Scientist: The target is a GGDEF domain-containing protein from an Elusimicrobiota bacterium, possibly just one domain of it.

Target sequence: MSIRREWFKRHLEILTQALGTVLGLKGRGEVQASIAALESALEKAFGMNGQLALAFPLEQFLSLALRGEKASPELLDALSRLFTEYAALLESSGRNSEAASARERAAALRAGL

Starting minibinder: NQRRLIRLARKFLRTLRRELREAIAAEDSEDEEIAAEARRQRRFLERAIRMAIRWIRRLIREQ

The predicted pose of the binder on its target:
């Protein structure tokens, strides 16, 4: 298995696990814990905490997060879903500017599919 | 909260520098596929580090 396949597999596993954790916390009404889990998952997967990920210019974020690699459709879909959930949680927490940034990223990732 | 963003960006920069060191080491691999991938990653990481430093400097100026 190539280094690229291992990189992809590892990141996809981290994001998938984070989505599962967030859905469980969201079902319990744990908005702040869900946000923290998402922000930490981005840091674990890409080195970029969610708050930083939302602050980078969009095009630079996409390049930096993916390390200039071509992302598989599965990775793009998982990442797009993660930012969609992040936006919803941020909005419910009153962090509307950050929610808009997260929605923009989710849309850009989906467009790459 | 500019100070938090600068702190997070510096942490990300440390991660990029660690990955760069790993890529440099991997360039010495006897496996040509691994060495070629390491060279591509090294070039990208050098650019990414310069970009991150430039971005941090901009945040500091706006503080």
């Amino acid at each position: 298995m190539s280094i690229r396949r291992e990189w992809f597999k590892r990141h996809l596993e981290i994001l998938t696990q984070a989505l599962g954790t967030v859905l469980g916390l969201k079902g319990r009404g744990e908005v702040q814990a869900s946000i923290a889990a998402l922000e930490s998952a981005l840091e674990k997967a890409f080195g970029m905490n969610g708050q930083l990920a939302l602050a980078f210019p969009l095009e630079q974020f996409l390049s930096l997060a993916l390390r200039g690699e071509k992302a598989s459709p599965e990775l793009l879909d998982a990442l797009s879903r993660l930012f969609t959930e992040y936006a919803a949680l941020l909005e419910s927490s009153g962090r509307n500017s950050e929610a808009a940034s997260a929605r923009e990223r989710a849309a850009a990732l989906r467009a790459g599919l | 909260n500019q100070r938090r963003l600068i702190r997070l960006a510096r942490k990300f920069l440390r991660t990029l520098r660690r990955e760069l060191r790993e890529a440099i080491a991997a360039e010495d691999s006897e496996d040509e596929e691994i060495a070629a991938e390491a060279r591509r990653q090294r070039r990208f990481l050098e650019r990414a580090i310069r970009m991150a430093i430039r971005w941090i400097r901009r945040l500091i100026r706006e503080q």

How does the binder sit?

Colleague: All structures and binding effects here are computed, so none is a measurement. Two binder helices face the target. The first lays Leu5, Leu8 and Phe12 over a largely nonpolar patch around target Leu52, while Lys11 and Glu19 form salt bridges with target Glu43 and Arg67. The second puts Phe44, Met51 and Trp55 along the target's stretch from Leu52 to Gly68, with Ile34 and Glu37 beside target Ile3.

Scientist: The first step is Thr15→Asp, in the binder's first helix. What happens?

Colleague: It is predicted to be deleterious. Threonine only grazes target Gly47 and Arg67, and aspartate grazes just Gly47. Binder Gln41 also loses its hydrogen bonds to target Arg67 and Glu69, so an unpaired charge here may unsettle its surroundings.

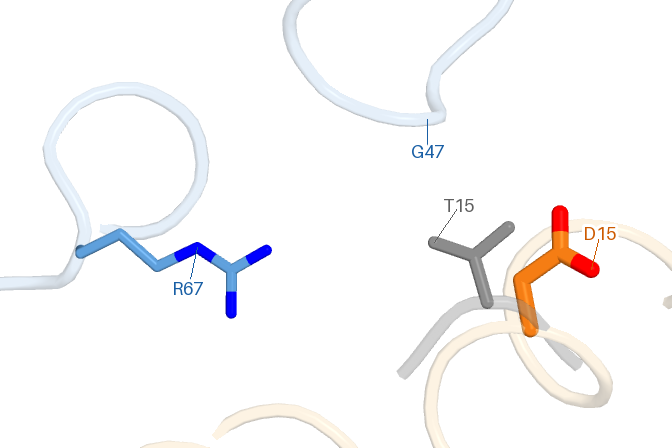
Thr15→Asp near target Gly47 and Arg67, with the old side chain gray, the new one orange and target residues blue. In every panel, a dashed line is a polar contact in that particular model; the text follows the consensus of the predictions, so the two can differ.

Scientist: What about Glu37→Asp, in the second helix?

Colleague: That is predicted to be neutral. Glutamate rests against target Ile3 and hydrogen-bonds to the backbone of target Arg4. The shorter aspartate hardly reaches either, suggesting those contacts matter little. The start remains the working design.

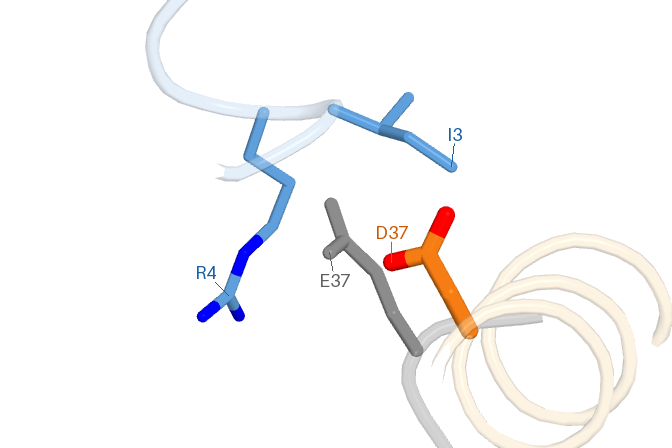
Glu37→Asp beside target Ile3 and Arg4.

Scientist: And Glu37→Lys, Phe44→Tyr and Leu45→Phe together?

Colleague: The calculation strongly disfavors them. Lys37 loses the backbone bond to target Arg4. Phe44 lies against target Ser63, Leu64, Arg67 and Gly68, whereas tyrosine keeps Arg67 and hydrogen-bonds to the Leu64 backbone. Position 45 skims Arg67 either way. Poorer seating of the ring could contribute, but no swap is isolated.

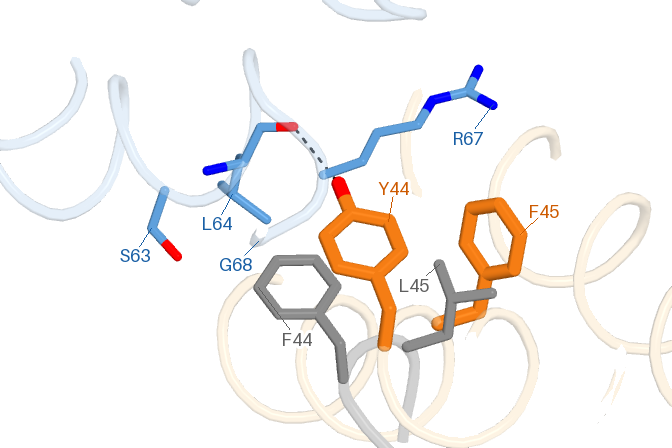
Phe44→Tyr and Leu45→Phe with target Ser63, Leu64, Arg67 and Gly68.

Scientist: How do Arg4→Glu, Phe12→Tyr and Glu19→Met fare in the first helix?

Colleague: The set is predicted to be deleterious. Tyr12 keeps phenylalanine's contacts with target Gly47, Met48, Leu52, Phe56 and Leu64, though its hydroxyl may not suit so greasy a site. Binder position 4 loses its hydrogen bond to target Gln51, and uncharged Met19 cannot form the Arg67 salt bridge. Any of these could matter.

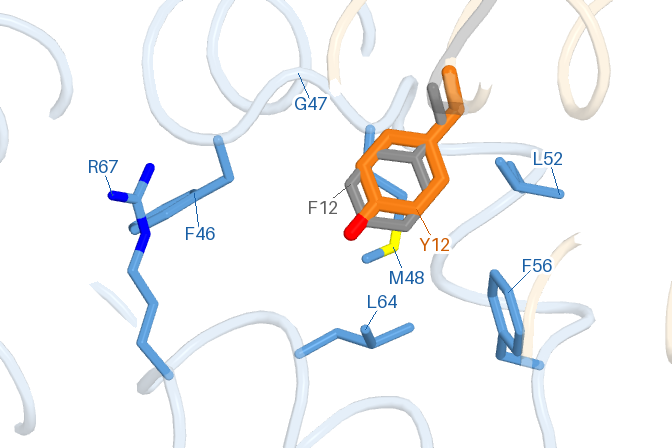
Phe12→Tyr among target residues including Met48, Leu52, Phe56 and Leu64.

Scientist: Suppose the swaps stay hydrophobic: Leu5→Ile, Leu8→Ile and Phe12→Leu?

Colleague: These are heavily disfavored by the calculation. The isoleucines keep their neighbors, target Ala55 for position 5 and Asn49 and Leu52 for position 8. Leu12 holds Met48 and Leu52 but loses Gly47, Phe56 and Leu64. An underfilled pocket is plausible, although the isoleucines' different shape may share the blame.

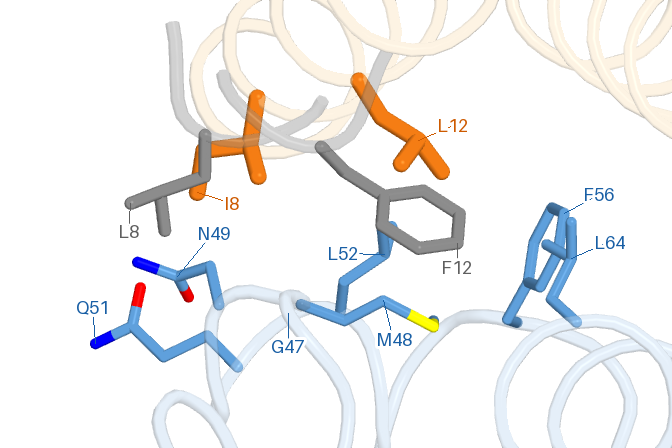
Phe12→Leu and Leu8→Ile around target Met48, Asn49, Leu52, Phe56 and Leu64.

Scientist: What does Ile34→Lys do in the second helix?

Colleague: The predicted effect is neutral, so it is not kept. Both side chains lean on target Ile3, lysine presumably using its hydrocarbon stem.

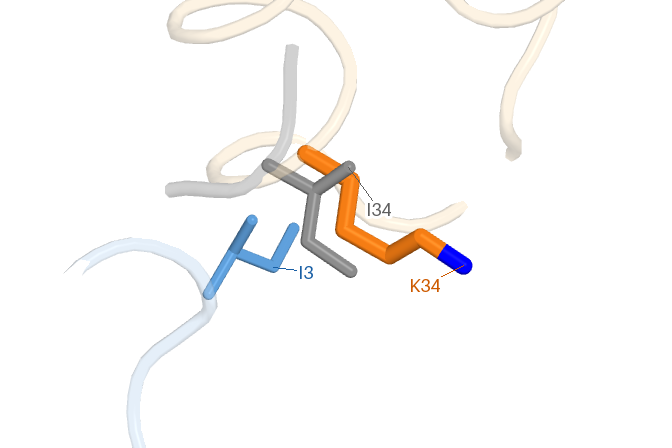
Ile34→Lys next to target Ile3.

Scientist: And Leu8→Val alone?

Colleague: It is predicted to be strongly deleterious. Leucine spans target Asn49 and Leu52, while valine reaches only Asn49. The position seems to need enough length to cover Leu52, and valine is also less at home in a helix.

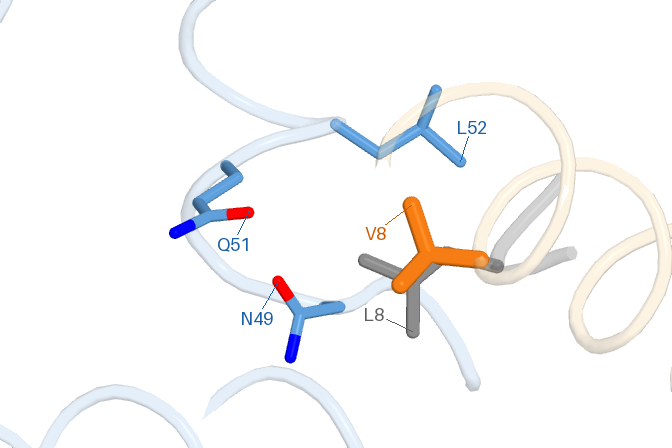
Leu8→Val facing target Asn49, Gln51 and Leu52.

Scientist: What comes of combining Leu8→Tyr, Lys11→Arg and Glu37→Asp?

Colleague: This step is predicted to be beneficial, and all three swaps enter the working design. Tyr8 retains target Asn49 and Leu52 and adds Gln51, a broad ring suiting that partly polar surface. Arg11 preserves the Glu43 salt bridge. Asp37 now pairs with target Arg4, though it also nears the like-charged Glu69. Since Asp37 alone is neutral, the first-helix swaps are likelier contributors, but their shares are unknown.

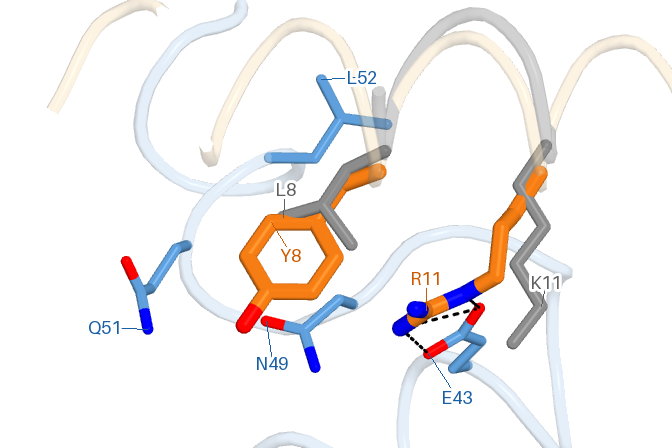
Leu8→Tyr and Lys11→Arg with target Glu43, Asn49, Gln51 and Leu52.

Scientist: On that background, how is Met51→Tyr in the second helix?

Colleague: The calculation favors it, and it is carried forward. Methionine by now contacts only target Leu64, whereas tyrosine also meets Phe56 and Gln60. The ring probably fills this hydrophobic surface better. Binder Ala9 settles against target Leu52 too.

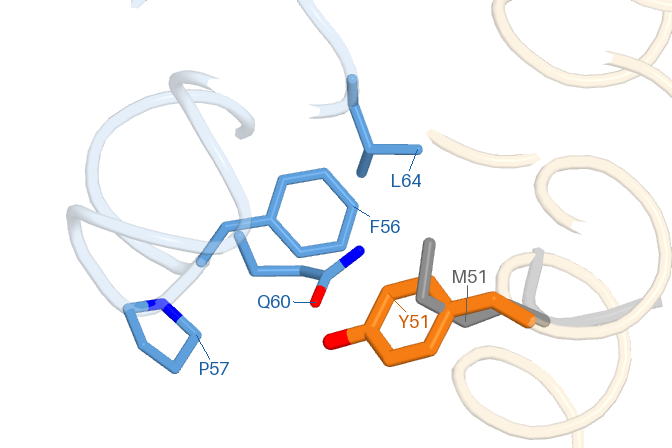
Met51→Tyr beside target Phe56, Pro57, Gln60 and Leu64.

Scientist: What about Phe44→Leu?

Colleague: A large deleterious effect is predicted. Leucine keeps target Ser63 and Arg67, trading Gly68 for Leu64. The binder shifts, and its first helix loses contacts with target Gln51, Leu52 and Ala55. Phenylalanine's flat ring may therefore help position the whole binder.

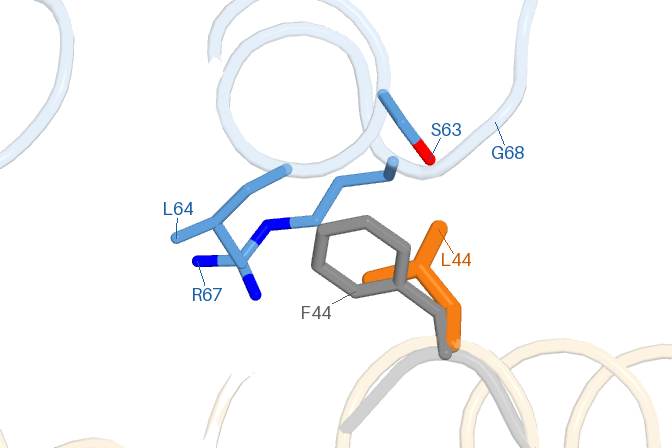
Phe44→Leu with target Ser63, Leu64, Arg67 and Gly68, the old binder laid onto the new pose.

Scientist: And Leu16→Ala with Glu33→Ala and Asp37→Asn?

Colleague: They are strongly disfavored by the calculation, which finds no reliable placement for the binder, so the new contacts are unknown. Beforehand, Leu16 lies against target Arg67, Glu33 brushes Ser2 and Ile3, and Asp37 rests on Ile3. Losing leucine's bulk or the negative charges might be responsible.

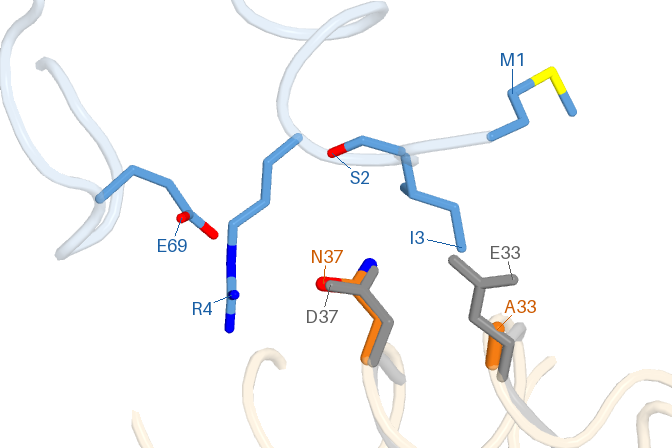
Asp37→Asn and Glu33→Ala near target Ser2, Ile3, Arg4 and Glu69, the variant laid onto the earlier design's pose.

Scientist: Does Glu33→Asp alone change anything?

Colleague: It comes out neutral in the prediction and is left aside. Glutamate's contact with target Ser2 and Ile3 is already faint, and aspartate just brushes Ile3. Length seems unimportant at this edge.

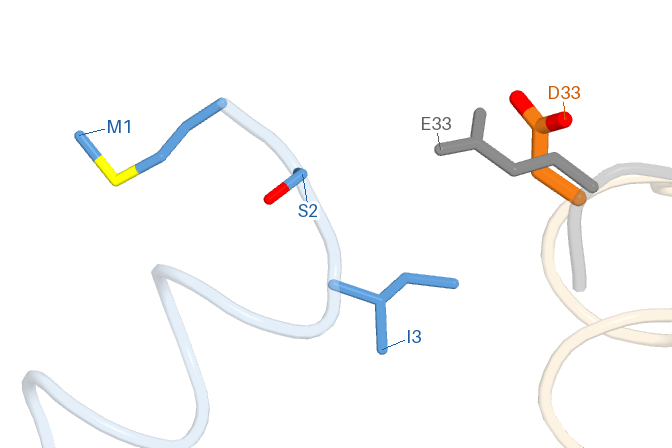
Glu33→Asp near target Met1, Ser2 and Ile3.

Scientist: How about Asp37→Tyr?

Colleague: That too is predicted to be neutral, so aspartate stays. Tyrosine keeps the contact with target Ile3 and removes the like-charge pairing with Glu69, without evident gain. Apparently this position does not require an acid.

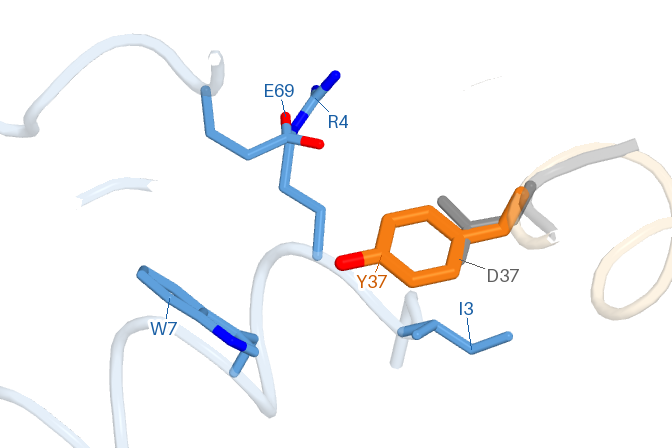
Asp37→Tyr with target Ile3, Arg4, Trp7 and Glu69.

Scientist: What of Glu19→Lys, Arg40→Asp and Trp55→Phe?

Colleague: The calculation disfavors this step. Lys19 gives up the salt bridge with target Arg67 and meets target Trp7 as the binder shifts. Asp40 removes a repulsion with target Arg4 but scarcely contacts it. Phe55 keeps tryptophan's partners, target Leu52, Ala55 and Phe56, and adds Pro57. The charge reversal at 19 is a reasonable suspect, though unproven.

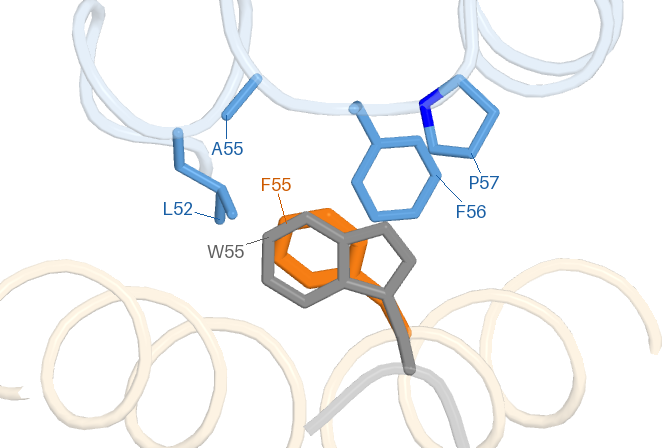
Trp55→Phe against target Leu52, Ala55, Phe56 and Pro57.

Scientist: And Glu19→Gln by itself?

Colleague: It is predicted to be deleterious. Glutamine has nearly the same shape and still hydrogen-bonds to target Arg67, but the salt bridge goes, as does binder Leu16's contact with that arginine. This points to the negative charge, consistent with the steps containing methionine or lysine here.

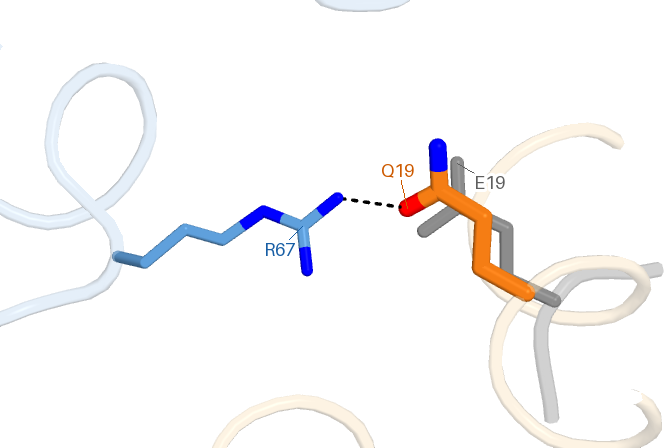
Glu19→Gln facing target Arg67.

Scientist: What happens with Glu19→Leu, Glu33→Ser and Phe44→Leu?

Colleague: The combination is predicted to be severely deleterious, with no dependable binding position from which to read contacts. It removes the acid that pairs with target Arg67 and the ring lying over Ser63, Arg67 and Gly68, each costly to replace alone. Ser33's part cannot be separated.

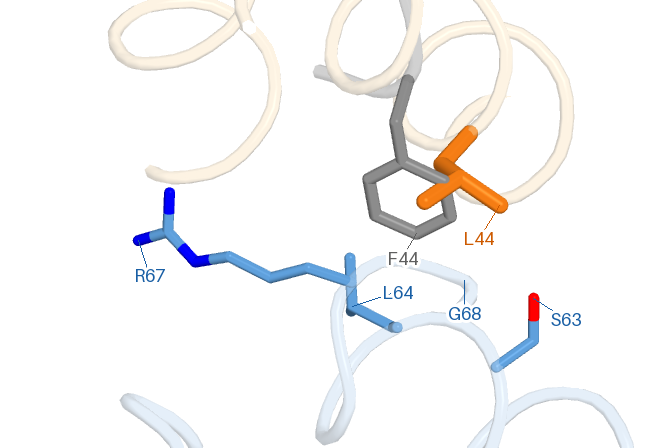
Phe44→Leu with target Ser63, Leu64, Arg67 and Gly68.

Scientist: Which design is best overall?

Colleague: The one carrying Leu8→Tyr, Lys11→Arg, Glu37→Asp and Met51→Tyr. The calculation favors it by a wide margin over the start, and its modelled interface is confident.

Final sequence: NQRRLIRYARRFLRTLRRELREAIAAEDSEDEEIAADARRQRRFLERAIRYAIRWIRRLIREQ

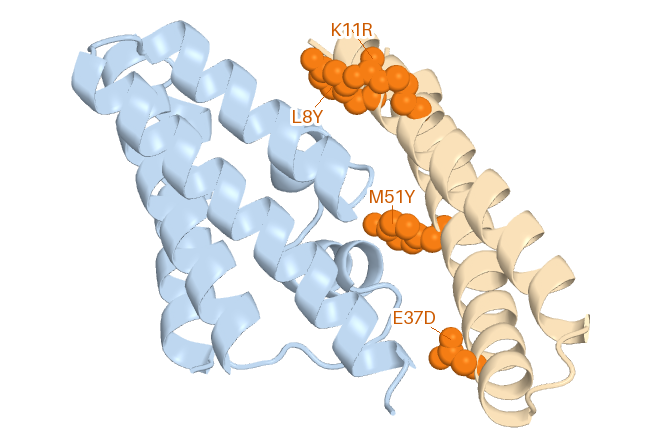
The final complex, with the target pale blue, the binder pale orange and side chains that differ from the start as orange spheres.

Scientist: So what does this target want from a binder?

Colleague: The predictions favor broad aromatic coverage of the surface around target Leu52, Phe56 and Leu64. Tyrosine at binder position 51 has direct support, while Tyr8 and Phe12 are supported by combined swaps. Trp55 borders this patch, though its ring size is not tested alone. Around target Arg67, the predictions favor Phe44 for packing and negatively charged Glu19 for a salt bridge. Position 11 pairs with target Glu43 as either lysine or arginine.

Binder positions 33, 34 and 37, near target Ile3, tolerate the single swaps tried. The changes to avoid, by these predictions, are shrinking position 8 or 44, probably shrinking 12, removing the charge at 19, and placing aspartate at 15.